The target is an AraC family transcriptional regulator from Sphingomonadales.

Target sequence: MGEQVLLASGHEPPRELLRRSLAEALLRIAAEECGQPARQHGDRLVTRFQALVEAHCRRERRLAFYAQGLCCTERTLTRRVGEALGVSPMDYLHQRLAVEATRLLRFTNASCADVADELSFEDPSYFSRWYRRMTGRRPSTISGRQRAGRGSS

Starting binder sequence: SPEKLELFYRVKARFERHLARQYKKLLRSIREDGEMSEEEARDEIAFFNEVAGEMYQLLIDFFSQ

Folding the sequences together gives this model.
């Protein structure tokens, strides 16, 4: 029996604790960055990598593309991202895509096939397997378009 | 402004690092909980991703003013 059961005894639902925790982290980070105008972020290459991922990840997944855009070698990019973020650049990109996929499935009327196409997966079946690997759920289970009929409540 | 855009990306980068750490912890917790059903695990991951999406929207809204 793990230690995590103790969190439920705090009288707040675990899901509200997650929402509060993430919101508090965002506010703390925003306040620190706003309150320290003279302090630079630790690794500008990594910040620029993250920006390139935001701009291009829907269409480009080759490490070489990102290294070239940052004027560095793939080896350098992998080392710097690993040191700063604790993951490989491609793992980071896939995690980011999974969050974006969930957003599209949950908060728009896009079908699974539409989301796969939007994120440049050639095959909706491959997208579904990839999404399940990354998140543990099928896209159909998340999609608002396909959550009909499970009892009103 | 270029300064506001750079601030946005600095905040976003740090928050994404925090999210990555929390997601990794969530997946470890699910894997180590031998009594959690597949449905319960799915729901926890889905909820995490939903909240992450909400936080990104809040970040965008804040820096769009």
């Amino acid at each position: 029996m793990g230690e995590q059961v103790l969190l439920a005894s705090g009288h707040e639902p675990p899901r509200e604790l997650l929402r509060r925790s993430l919101a508090e982290a965002l506010l703390r980070i925003a306040a620190e960055e706003c309150g320290q105008p003279a302090r630079q972020h630790g690794d500008r290459l990594v910040t620029r990598f993250q920006a390139l991922v935001e701009a291009h990840c829907r269409r480009e997944r080759r490490l070489a593309f990102y290294a070239q855009g940052l004027c560095c070698t793939e080896r350098t990019l992998t080392r710097r991202v690993g040191e700063a973020l604790g993951v490989s650049p491609m793992d980071y990109l896939h995690q980011r895509l999974a969050v974006e996929a969930t957003r599209l499935l949950r908060f728009t009327n896009a079908s699974c096939a539409d989301v796969a196409d939007e994120l440049s997966f050639e095959d909706p079946s491959y997208f579904s397997r990839w999404y399940r690997r990354m998140t543990g759920r099928r896209p159909s289970t998340i999609s608002g378009r396909q959550r009909a009929g499970r009892g009103s409540s | 402004s270029p300064e506001k855009l750079e601030l946005f990306y600095r905040v976003k980068a740090r928050f994404e690092r925090h999210l990555a750490r929390q997601y990794k912890k969530l997946l470890r917790s699910i894997r180590e909980d031998g009594e959690m059903s597949e449905e319960e695990a799915r729901d926890e991951i889905a909820f995490f991703n939903e909240v992450a999406g909400e936080m990104y929207q809040l970040l965008i809204d804040f820096f769009s003013q």

All structures and outcomes described here are computed predictions, not experimental measurements.

## Candidate 1: E16D/E54Q

The E16D/E54Q variant, modelled with the target, seems about as strong a binder as the starting design, which remains the parent sequence. In the binder's first helix, the shorter D16 keeps hydrogen bonds to target Q50 and Y92, losing both a salt bridge to R96 and a like-charge encounter with target E54. In the second helix, Q54 replaces a salt bridge to target R19 with a hydrogen bond and touches F107. Gains and losses may cancel.

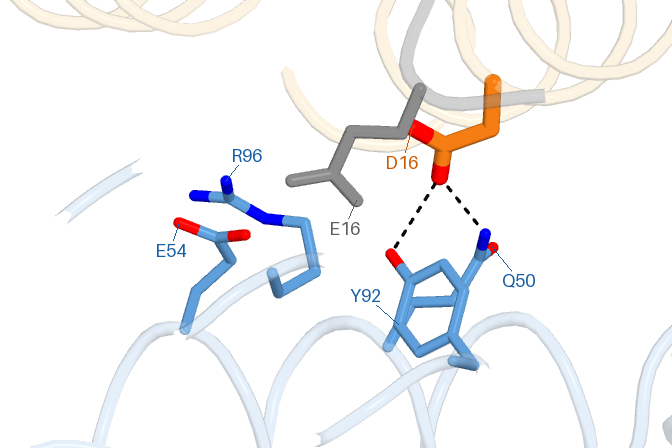
E16D beside target Q50, E54, Y92 and R96, with the old side chain gray, the new one orange and target residues blue. Here and below, any dashes link polar atoms that lie close in one sampled model; some don't hold up in repeat predictions, and the text doesn't count them.

## Candidate 2: Y9F/S64W

Y9F/S64W is predicted to favor binding and becomes the parent sequence. The binder repositions, and first-helix residue 9, now without its hydroxyl, leaves target A51 and just grazes Y92. Position 64, at the end of the second helix, has no stable contact before or after, and binder M55 loses target L26. These contacts do not explain the gain.

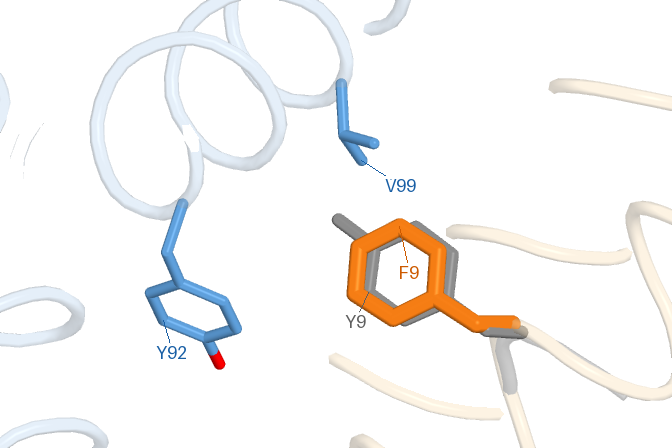
Y9F with target Y92 and V99, the old binder overlaid on the new pose.

## Candidate 3: F8L/R10Y

After F8L/R10Y, the binder is expected to bind more loosely, so both mutations are dropped. In the first helix, F8 rests against target V99, a contact the smaller leucine does not hold. Y10 still touches target E33 but cannot form arginine's salt bridge. Either loss could be responsible.

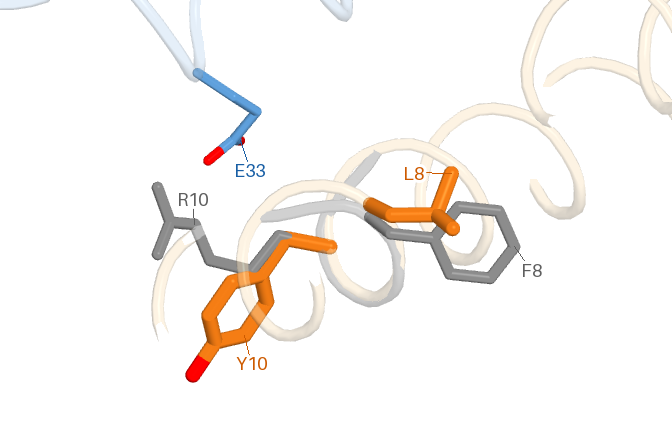
R10Y and F8L with target E33, the old binder overlaid on the new pose.

## Candidate 4: M55L/I60Q

Judged against the parent sequence, the M55L/I60Q variant's predicted hold is about equal, and the parent stays. In the second helix, L55 keeps target L22 and A23 and adds L26, while polar Q60 leaves V99 and T102 for G136. The pose moves, bringing binder L5 and E6 new contacts but separating F15 from target L22, plausibly an even trade.

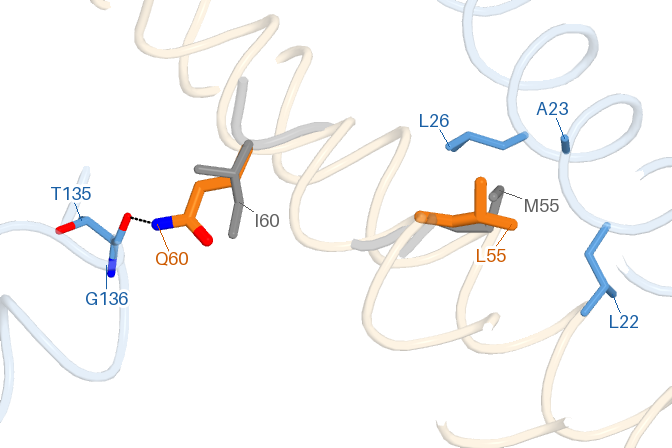
M55L and I60Q with target L22, A23, L26, T135 and G136, the old binder overlaid on the new pose.

## Candidate 5: E16H

The modelled E16H variant appears much the same as a binder and is not kept. In the current parent, E16 no longer has a lasting target contact, and histidine finds none either, which may explain the tolerance. The pose shifts, bringing binder W64 against target R103.

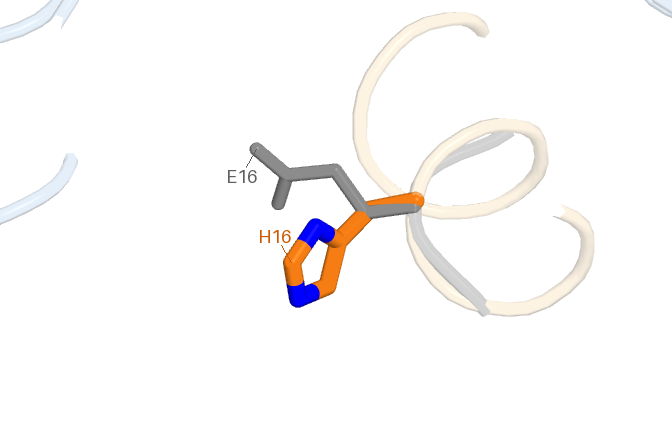
E16H, the old binder overlaid on the new pose, with no target residue near enough to draw.

## Candidate 6: D61H

D61H is computed to be roughly neutral for binding, leaving the parent unchanged. D61, late in the second helix, has no steady partner, and histidine only brushes target R106. Binder L58 meets target L26 in the shifted pose, apparently to little effect.

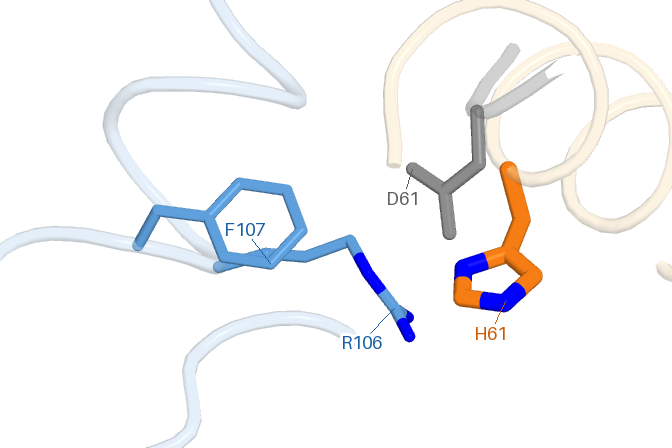
D61H beside target R106 and F107.

## Candidate 7: L5F/N49D

With L5F/N49D, the binder is predicted to bind tighter, and both mutations carry forward. Early in the first helix, L5 touches target Y92, whereas the larger phenylalanine spreads across Y92, Q95, R96 and V99. The pose adjusts, and binder F9 gains target V87. Second-helix position 49 has no stable contact either way, so the ring is the likelier cause, though this pair cannot establish that.

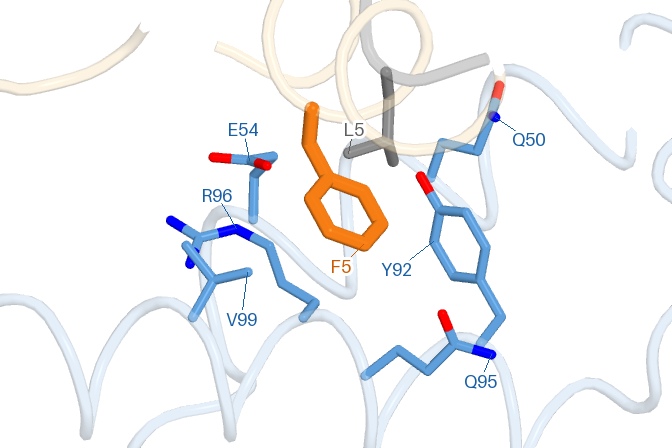
L5F amid target Q50, E54, Y92, Q95, R96 and V99.

## Candidate 8: R10F/F15V

Compared with the parent, the R10F/F15V variant's predicted grip is far looser, and it is discarded. In the parent's first helix, R10 pairs with target E33 and touches R39, while F15 covers the hydrophobic L22, L26 and I29. The variant has no reliable modelled placement, so its contacts are unknown. Losing the charge, the bulk or both could be to blame.

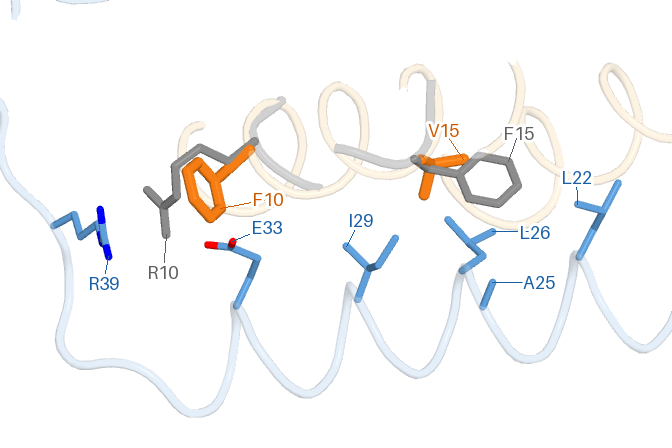
R10F and F15V with target L22, A25, L26, I29, E33 and R39, the variant overlaid on the earlier pose.

## Candidate 9: L7I

Modelled in the complex, L7I looks like a stronger binder and becomes the parent sequence. This first-helix residue keeps target E33 and C34 and adds A38. Binder E3 and E6 also reach A38, and E6 touches R39. Isoleucine branches nearer the backbone than leucine, a shape that may fit this target loop better.

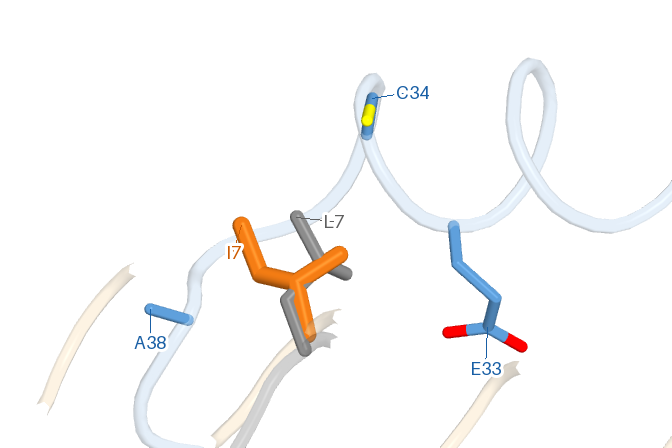
L7I beside target E33, C34 and A38.

## Candidate 10: F5A

F5A is predicted to be strongly unfavorable for binding, so F5 stays. Alanine gives up target Y92, Q95, R96 and V99 and scarcely reaches E54, while nearby binder P2, E3 and E6 also lose contacts. This single mutation suggests that the patch needs a large side chain to cover it.

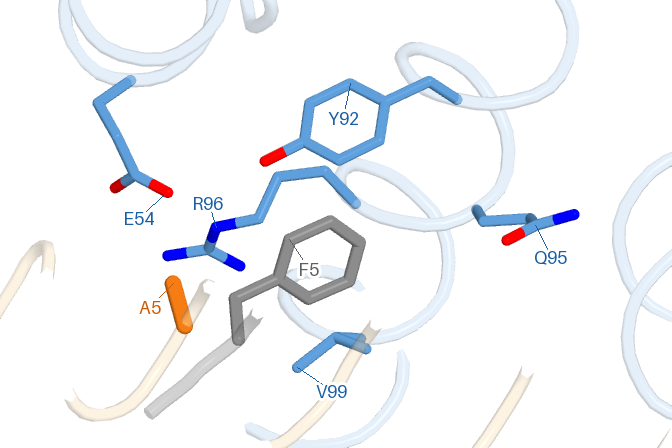
F5A with target E54, Y92, Q95, R96 and V99.

## Candidate 11: L59W

After L59W, the binder is expected to bind far more loosely, and the mutation is dropped. Second-helix L59 sits against target L26. Tryptophan keeps that contact and adds A30, but the binder moves, and F5 trades target Y92 for T102. The bulky ring probably forces a poorer overall fit.

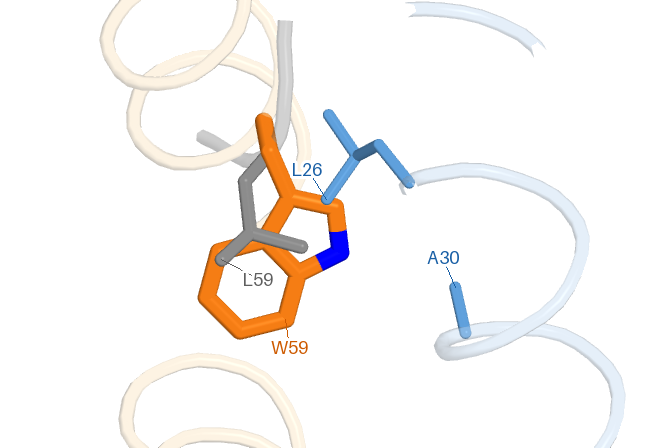
L59W with target L26 and A30, the old binder overlaid on the new pose.

## Candidate 12: E50R

Against the parent, the E50R variant's computed hold is much weaker, so E50 remains. This second-helix glutamate only skims target R137, while arginine lies near the like-charged R15. Repulsion may drive the accompanying change of pose, in which binder P2, E3 and F5 lose contacts.

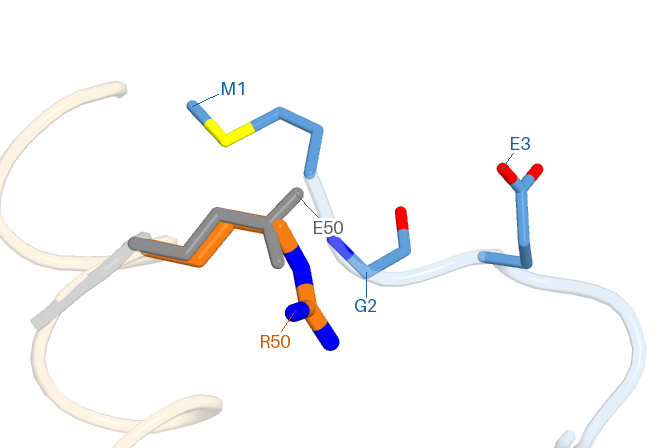
E50R with target M1, G2 and E3, the old binder overlaid on the new pose.

## Candidate 13: D33N/E44R

The modelled D33N/E44R variant seems a far weaker binder and is set aside. Binder position 33, in the connecting loop, makes no steady contact in either form. Second-helix E44 forms a salt bridge with target R15, whereas arginine finds no partner, and binder E6 also loses its hydrogen bond to Q50. The charge reversal is the likelier cause, though it is not tested alone.

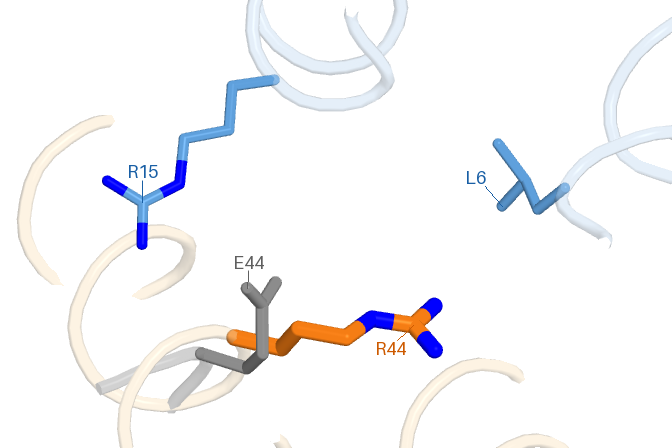
E44R beside target L6 and R15.

## Candidate 14: Q57R

Q57R is predicted to harm binding greatly and is not kept. Second-helix Q57 lies against target I142, but arginine holds no contact. The pose changes, pulling binder F5 off target Y92 and Q95. Added positive charge may suit this arginine-rich target poorly, although no direct repulsion appears.

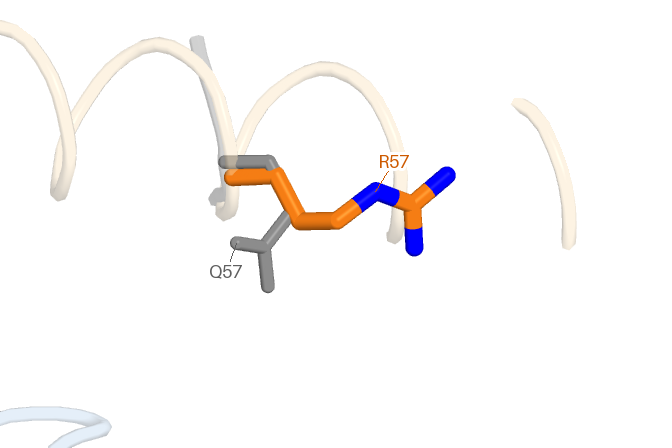
Q57R, the old binder overlaid on the new pose, with no target residue near enough to draw.

## Candidate 15: F5K/E6P

With F5K/E6P, predicted binding is much looser, and the parent stands. Lysine retains only target Y92 from the phenylalanine's patch. Proline touches target L85 but gives up A38, R39 and the hydrogen bond to Q50, and it may distort the first helix. The result agrees with F5A, but either mutation could contribute.

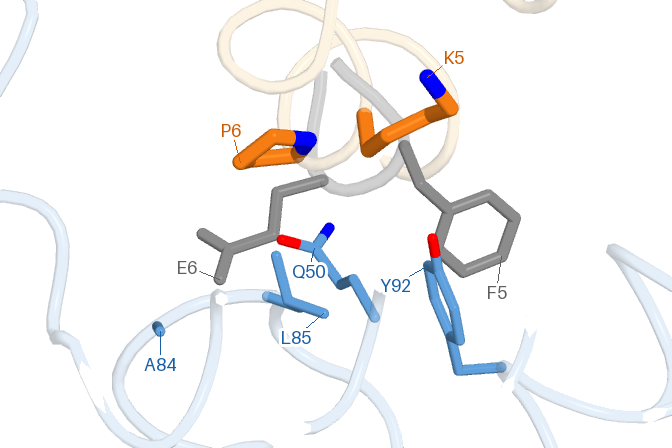
E6P and F5K with target Q50, A84, L85 and Y92, the old binder overlaid on the new pose.

## Candidate 16: P2S

Relative to the parent, the P2S variant's predicted hold is firmer, and it is kept. At the start of the first helix, proline rests against target E54, which serine hardly reaches. Binder E6 also loses contacts with target A38, R39 and Q50. The contacts offer no explanation for the gain.

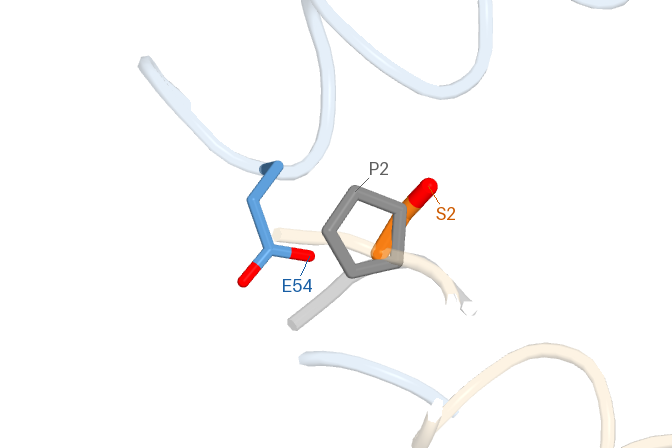
P2S beside target E54.

## What the predictions favor

The best design carries P2S/L5F/L7I/Y9F/N49D/S64W. It is predicted to bind far better than the starting design, with a confidently modelled interface.

Final binder sequence: SSEKFEIFFRVKARFERHLARQYKKLLRSIREDGEMSEEEARDEIAFFDEVAGEMYQLLIDFFWQ

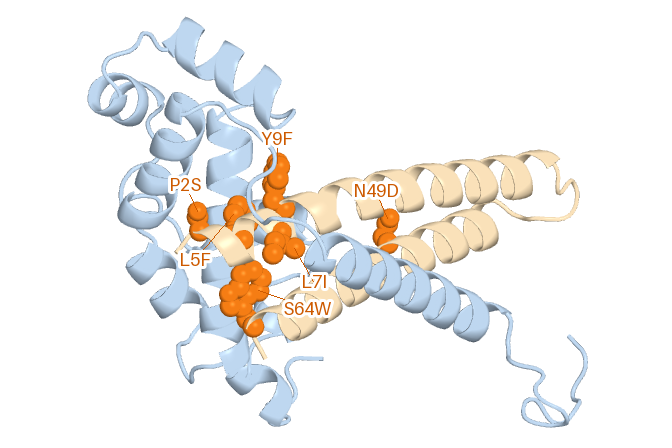
The final complex, with the target pale blue, the binder pale orange and side chains that differ from the start as orange spheres.

The predictions favor hydrophobic coverage of two target surfaces. On one, a large aromatic at binder position 5 spans target Y92, Q95, R96 and V99, with F8, F9, I60 and W64 covering the same region. On the other, binder F15, M55, L58 and L59 gather around target L26 and its neighbors, while I7 reaches C34 and A38.

Around these surfaces, the models favor complementary charges: binder R10 and R14 facing target E33, and E44 facing R15. Position 50 does better acidic than basic, and position 57 suits glutamine, which finally hydrogen-bonds to target R106. Positions 16 and 61 tolerate the substitutions tried.

The predictions argue against alanine at binder position 5, tryptophan at 59, and arginine at 50 or 57. On the less certain evidence of paired mutations, they also discourage shrinking F8 or F15, replacing R10 with an aromatic, reversing the charge of E44, or putting lysine and proline at positions 5 and 6.